# Designing a minibinder for nitrile hydratase subunit beta

The target is nitrile hydratase subunit beta from Hyphomicrobiales: MNTANLQLEGLCMAVAALTRLLVQKGVVTADEVDLALHRAEANLTSEDRQAEDMSPANRNAVVFPLRLLRLANRRLNQPEPSFAELAVLVGETKRPYNDQM

The starting minibinder is: MTKKELIELAKELEKGGGSYFEVVNLFNNGPYLLKKLKFTDEEVEEFVEILEKAGVRNGFSPEEAKEAVEYLVKEYKKLKKQ

The predicted pose of the binder on its target:
Amino acid sequence: MNTANLQLEGLCMAVAALTRLLVQKGVVTADEVDLALHRAEANLTSEDRQAEDMSPANRNAVVFPLRLLRLANRRLNQPEPSFAELAVLVGETKRPYNDQM
Amino acid sequence: MTKKELIELAKELEKGGGSYFEVVNLFNNGPYLLKKLKFTDEEVEEFVEILEKAGVRNGFSPEEAKEAVEYLVKEYKKLKKQ
């Protein structure tokens, strides 16, 4: 296991934990968090920010943390899933809103 | 790194011994490694079947894993012709 990859997992889960805390304290709503993550995902996939020769795996990887965090944000009524559990869910669901977009 | 070590890495990822980001790294470095290590076409087919399953195991959808494998093979063939 590469140390940098473990650090990326840790950062994803740290953001998920902080987001959960902010929603629980009423600082923001879950819907506001999801909108912010959706806008970040759209910005990362815009033509102005995308390399034209980016591999499919890299295009997937650019948005993967945001999709993982959006799924974590949908499960605030449940114990926090592990990174591995969230990752599998990202692959299984394709998109948080079944695709449209 | 040897051929055997690369195949064993892919098998370990398929069994869940790694993470999403490790699979992404292997997809990206795959064409170079397959050429450098002089994989035969048969060995490439074995490797990409394992890697596709490793992708699904670690956070790719089946469609994303298939697309990534197709791209990897395409890039490998381009490097092989050089």
């Amino acid at each position: 296991m590469n140390t940098a990859n473990l650090q990326l997992e840790g950062l994803c889960m740290a953001v998920a934990a902080l987001t959960r805390l902010l929603v629980q304290k009423g600082v923001v709503t879950a819907d506001e968090v999801d909108l912010a993550l959706h806008r970040a995902e759209a910005n990362l996939t815009s033509e102005d920010r995308q390399a034209e020769d980016m591999s499919p795996a890299n295009r997937n990887a650019v948005v993967f943390p945001l999709r993982l965090l959006r799924l974590a944000n949908r499960r605030l009524n449940q114990p926090e899933p592990s990174f591995a559990e969230l990752a599998v869910l990202v692959g299984e669901t394709k998109r948080p809103y079944n695709d449209q977009m | 790194m040897t051929k055997k070590e690369l195949i064993e890495l892919a098998k370990e990822l398929e069994k869940g011994g790694g993470s999403y980001f490790e699979v992404v790294n292997l997809f990206n470095n795959g064409p170079y490694l397959l050429k450098k290590l002089k994989f035969t076409d048969e060995e490439v087919e074995e490797f990409v079947e394992i890697l596709e399953k490793a992708g699904v195991r670690n956070g790719f959808s089946p469609e994303e894993a298939k697309e990534a494998v197709e791209y990897l093979v395409k890039e490998y063939k381009k490097l092989k012709k050089q």

All structures and binding outcomes here are a computer model's predictions rather than measurements.

1. Problem: Would N29E disrupt binding to the target? Solution: No, it enhances predicted binding and is carried forward. Neither Asn29 nor Glu29, in the binder's second helix, makes a lasting contact with the target, so the contacts do not explain the gain.

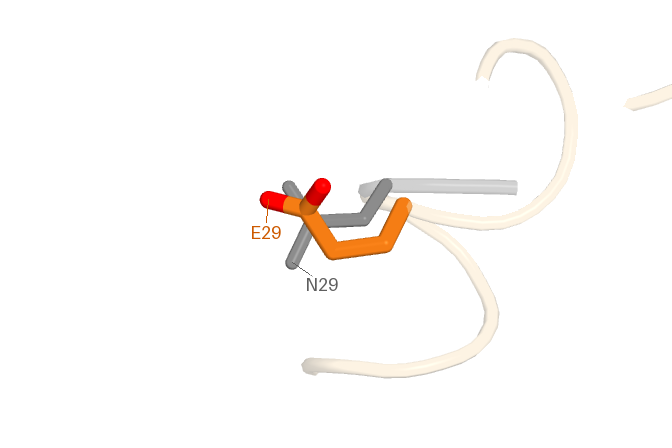
The N29E swap, with the old side chain gray and the new one orange; target residues, blue in other close-ups, are too distant to appear. The close-ups each come from a single predicted structure, whose polar contacts are dashed; the description keeps to bonds found in a majority of the models.

2. Problem: What is the net effect on binding when the running best takes on Y20T? Solution: A large predicted loss, so Tyr20 stays. From helix 2, this tyrosine hydrogen-bonds to target Asn60 and the backbone of Ala61, and rests against Ala61 and Phe64. With threonine, the binder cannot be placed reliably, perhaps because so short a side chain cannot cover the ring's footprint.

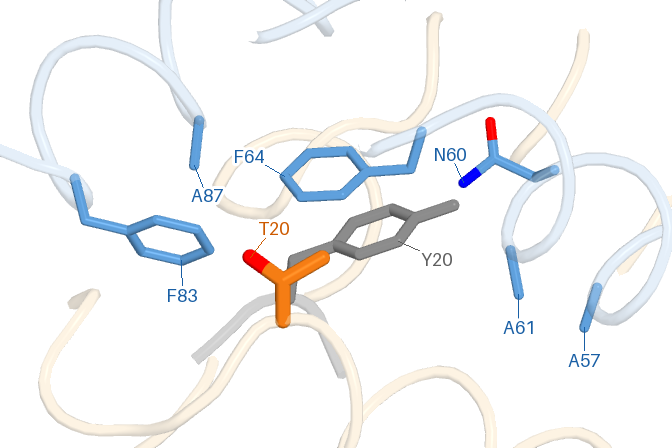
Y20T among target residues including Asn60, Ala61 and Phe64.

3. Problem: Would you expect F21S to destabilise the complex? Solution: Yes, the modelled complex is greatly destabilised, and the swap is dropped. Phe21, in binder helix 2, nestles among target Asn5, Leu8, Glu9 and Phe83. Small, polar serine probably leaves that space unfilled, though the variant has no trustworthy pose to confirm this.

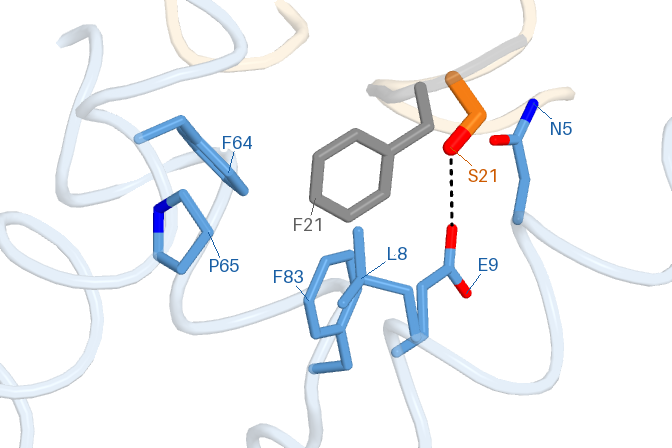
F21S among target residues including Asn5, Leu8, Glu9 and Phe83.

4. Problem: Would A68S disrupt binding? Solution: No, predicted binding improves, and Ser68 joins the running best. Ala68, in binder helix 4, has no persistent target contact, while serine grazes target Pro56 and Ala57. Target Asn60 also gains packing from binder Glu64 and loses its hydrogen bond to binder Tyr20, so the benefit may come from the interface resettling.

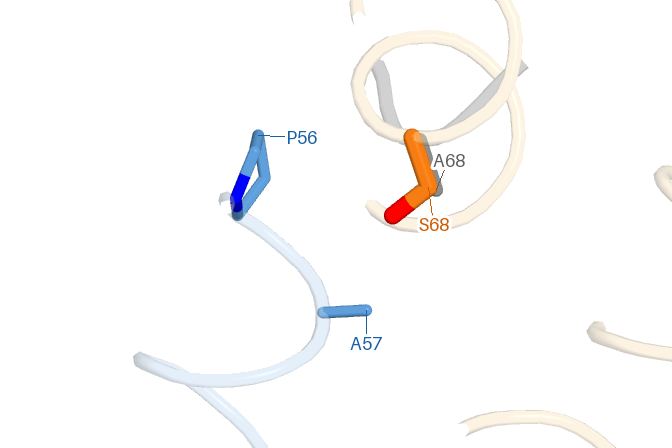
A68S beside target Pro56 and Ala57.

5. Problem: What is the net effect of N58M/G59F? Solution: A large loss in predicted binding, so neither swap is kept. Binder Asn58, in helix 3, brushes target Ala87, and the loop residue Gly59 forms a backbone-to-backbone hydrogen bond with target Gly91. The variant has no dependable pose. Bulky phenylalanine may block that close approach, but the swaps are not tested separately.

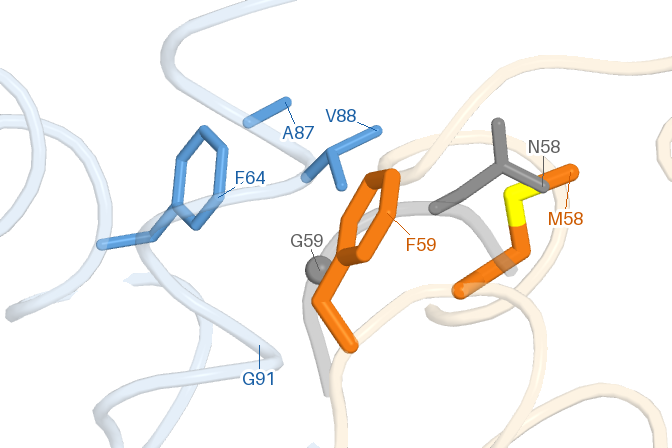
N58M/G59F with target Phe64, Ala87, Val88 and Gly91.

6. Problem: Would you expect Y20F/E22D to destabilise the complex? Solution: No, it is predicted to be more stable, and both helix 2 swaps are kept. Lacking tyrosine's hydroxyl, Phe20 gives up the hydrogen bond to target Ala61 but lies against Asn60, Ala61 and Phe64. The shorter Asp22 trades packing against target Met1 and Asn5 for a hydrogen bond to Asn5. Binder Glu64 also loses its packing against target Asn60. Either swap, or both, could supply the gain.

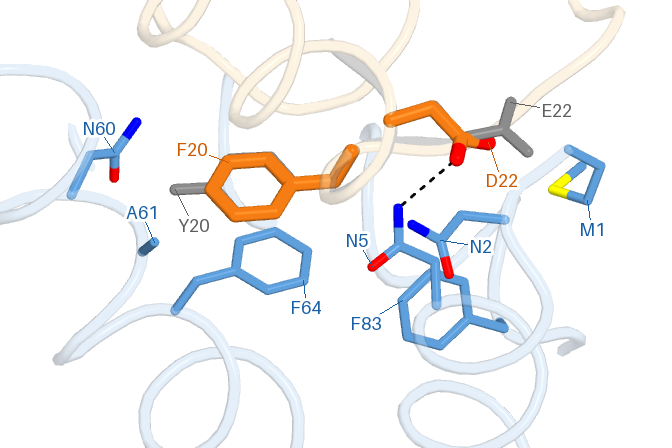
Y20F/E22D with target residues including Met1, Asn5, Asn60, Ala61 and Phe64.

7. Problem: Would Y32K disrupt binding? Solution: No, predicted binding looks undisturbed, and the running best stands. Neither the aromatic ring nor the charged lysine engages the target steadily from this part of binder helix 2.

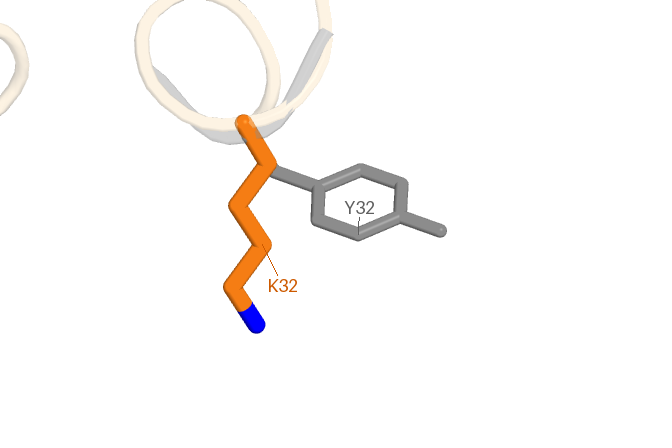
Y32K, with no target residue near enough to show.

8. Problem: What is the net effect of K36D? Solution: Essentially none is predicted, so Lys36 stays. The swap reverses a charge in binder helix 2, but neither side chain holds a contact with the target.

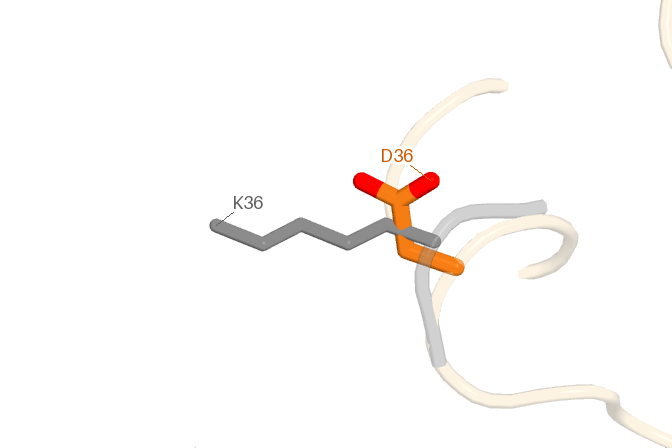
K36D, with the target out of view.

9. Problem: Would you expect D22L/F27Y to destabilise the complex? Solution: Yes, severe destabilisation is predicted, and both helix 2 swaps are dropped. Leu22 only skims target Asn5, where aspartate makes a hydrogen bond, while Tyr27 leans on target Ala57 as phenylalanine does. Binder Phe60 gains contact with target Asn60, but binder Ser19 and Gly59 lose their hydrogen bonds to target Glu9 and Gly91. This variant alone cannot assign the loss to either swap.

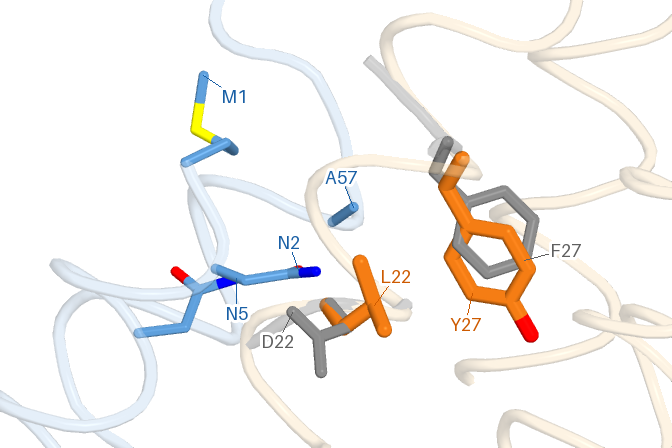
D22L/F27Y with target Met1, Asn2, Asn5 and Ala57.

10. Problem: Would K11L/N58T disrupt binding? Solution: No, computed binding is about the same, and neither swap is adopted. Binder position 11, in helix 1, has no regular target partner before or after. In helix 3, Thr58 keeps asparagine's glancing contact with target Ala87.

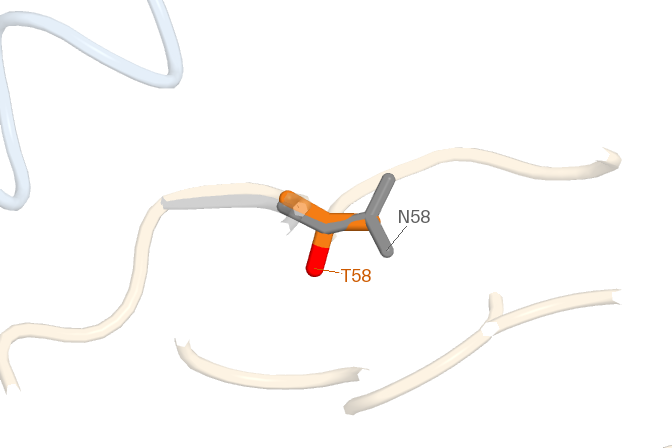
N58T, with no target residue close enough to draw.

11. Problem: What is the net effect of T40S? Solution: No net effect is predicted, and Thr40 remains. Serine keeps the hydroxyl and sheds a methyl group at a binder loop position where neither residue steadily meets the target.

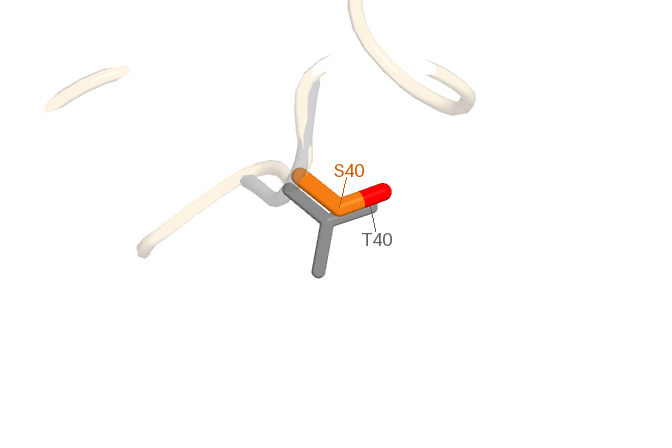
T40S, with no target residue in range.

12. Problem: Would you expect P62E to destabilise the complex? Solution: No, modelled stability stays about level, and Pro62 is retained. Glutamate brings charge and flexibility to binder helix 4 but, like proline, finds no lasting partner on the target.

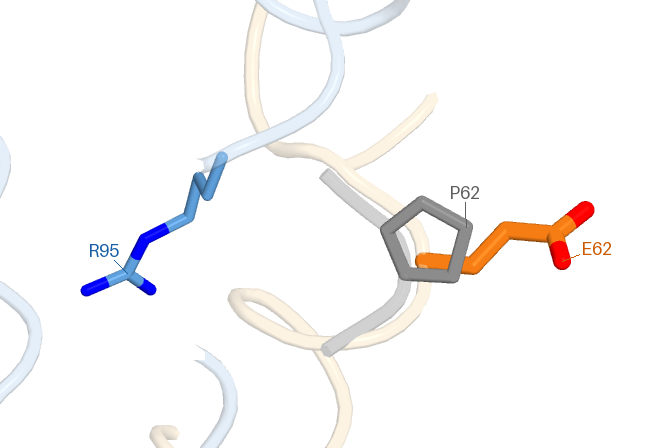
P62E with target Arg95.

13. Problem: Would L13E disrupt binding? Solution: Yes, predicted binding weakens, so Leu13 stays. Neither residue makes sustained target contact from binder helix 1, leaving the loss unexplained by the interface. One possibility is that leucine supports the binder's own fold in a way a charged side chain cannot.

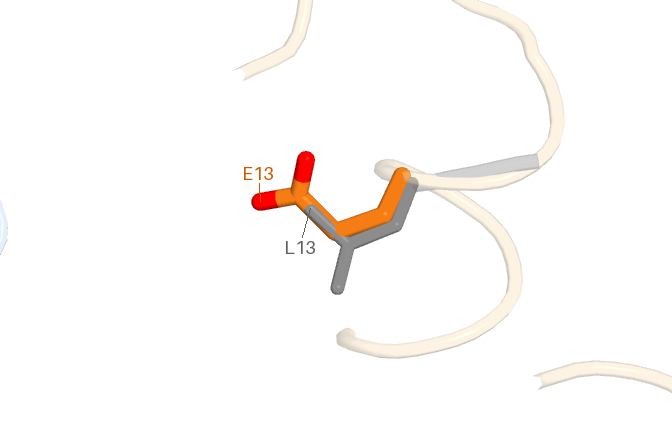
L13E, with the target too distant to appear.

14. Problem: What is the net effect of D22L alone? Solution: A large predicted loss, so Asp22 stays in helix 2. Its hydrogen bond to target Asn5 again gives way to a faint touch. Binder Ser19 and Gly59 lose their bonds to target Glu9 and Gly91, and binder Phe21 parts from target Phe64. Leucine is thus harmful even without F27Y. Since glutamate and aspartate are both accommodated, this site seems to prefer a polar, perhaps acidic, residue.

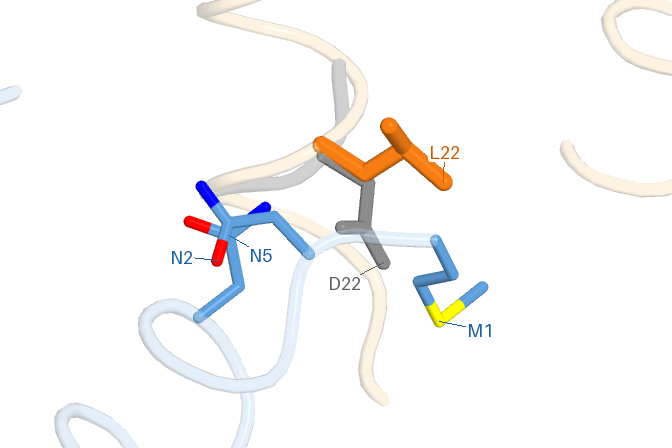
D22L beside target Met1, Asn2 and Asn5.

15. Problem: Would you expect F21I to destabilise the complex? Solution: Yes, predicted stability falls sharply, and Phe21 is kept. This helix 2 residue now contacts target Asn5, Leu8, Glu9, Phe64 and Phe83, and its backbone hydrogen-bonds to Asn5. Isoleucine, like serine, leaves the binder's placement uncertain, suggesting that the site needs the ring's size and shape as well as its hydrophobicity.

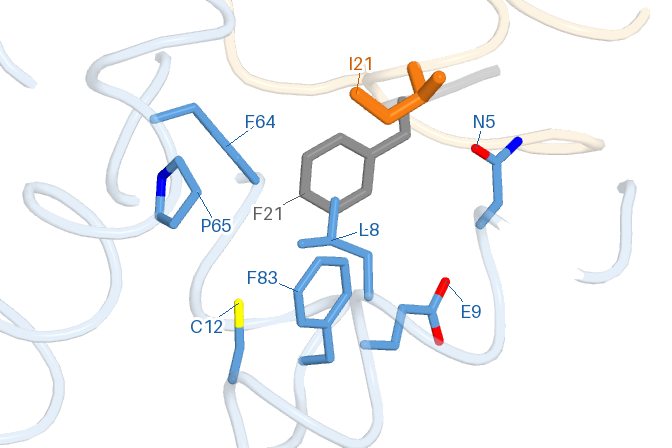
F21I among target residues including Asn5, Leu8, Glu9, Phe64 and Phe83.

16. Problem: Would F20D disrupt binding? Solution: Yes, predicted binding is far weaker, and Phe20 stays in helix 2. Aspartate still reaches target Phe64 but loses Asn60 and Ala61. Binder Leu9 and Asp22 pick up target Met1, and binder Ser19 meets target Phe83, while binder Gly59 loses its bond to target Gly91. As with threonine, a small polar group appears to be a poor substitute for a ring on this largely nonpolar patch.

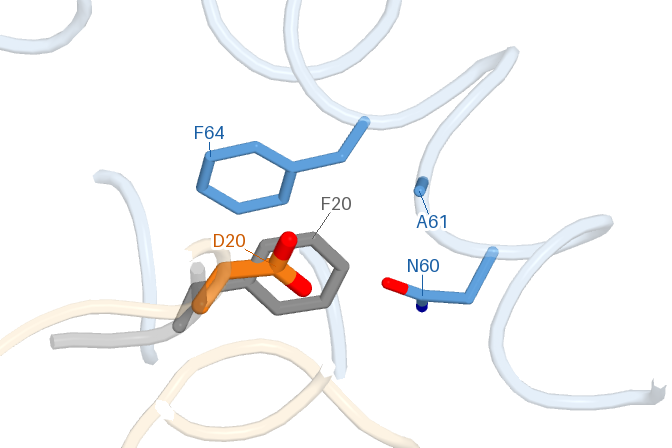
F20D with target Asn60, Ala61 and Phe64.

The best design overall carries Y20F/E22D/N29E/A68S and is predicted to bind far better than the start, with a confidently modelled interface.

Its sequence is: MTKKELIELAKELEKGGGSFFDVVNLFNEGPYLLKKLKFTDEEVEEFVEILEKAGVRNGFSPEEAKESVEYLVKEYKKLKKQ

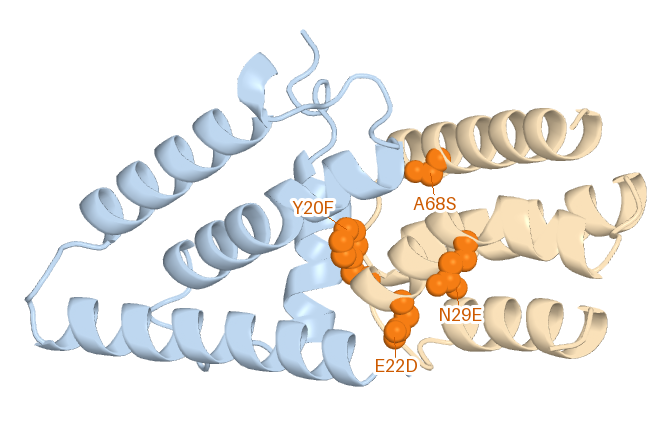
The final complex, with the target pale blue, the binder pale orange and the side chains that differ from the start as orange spheres.

So what does this target want from a binder? The predictions favor neighbouring aromatic rings on binder helix 2: phenylalanine or tyrosine at position 20, against target Asn60, Ala61 and Phe64, and phenylalanine at 21, against target Leu8, Phe64 and Phe83. Polar residues flank them, with binder Ser19 hydrogen-bonding to target Glu9 and binder Asp22 to target Asn5. Binder Gly59 adds a backbone link to target Gly91. Glu29 and Ser68 are also favored in the binder, despite little or no direct contact.

Other modelled contacts are never tested individually. Binder Val24, Phe27 and Phe60 gather around target Ala57, while binder Glu67 and Tyr71 cover target Pro56. Binder Asn28 hydrogen-bonds to target Ser55 and Asn58, binder Glu64 does so to target Asn60, and binder Glu67 forms a salt bridge with target Arg59.

On the binder, the predictions argue against small polar residues at 20, serine or isoleucine at 21, leucine at 22, glutamate at 13 and the N58M/G59F pair.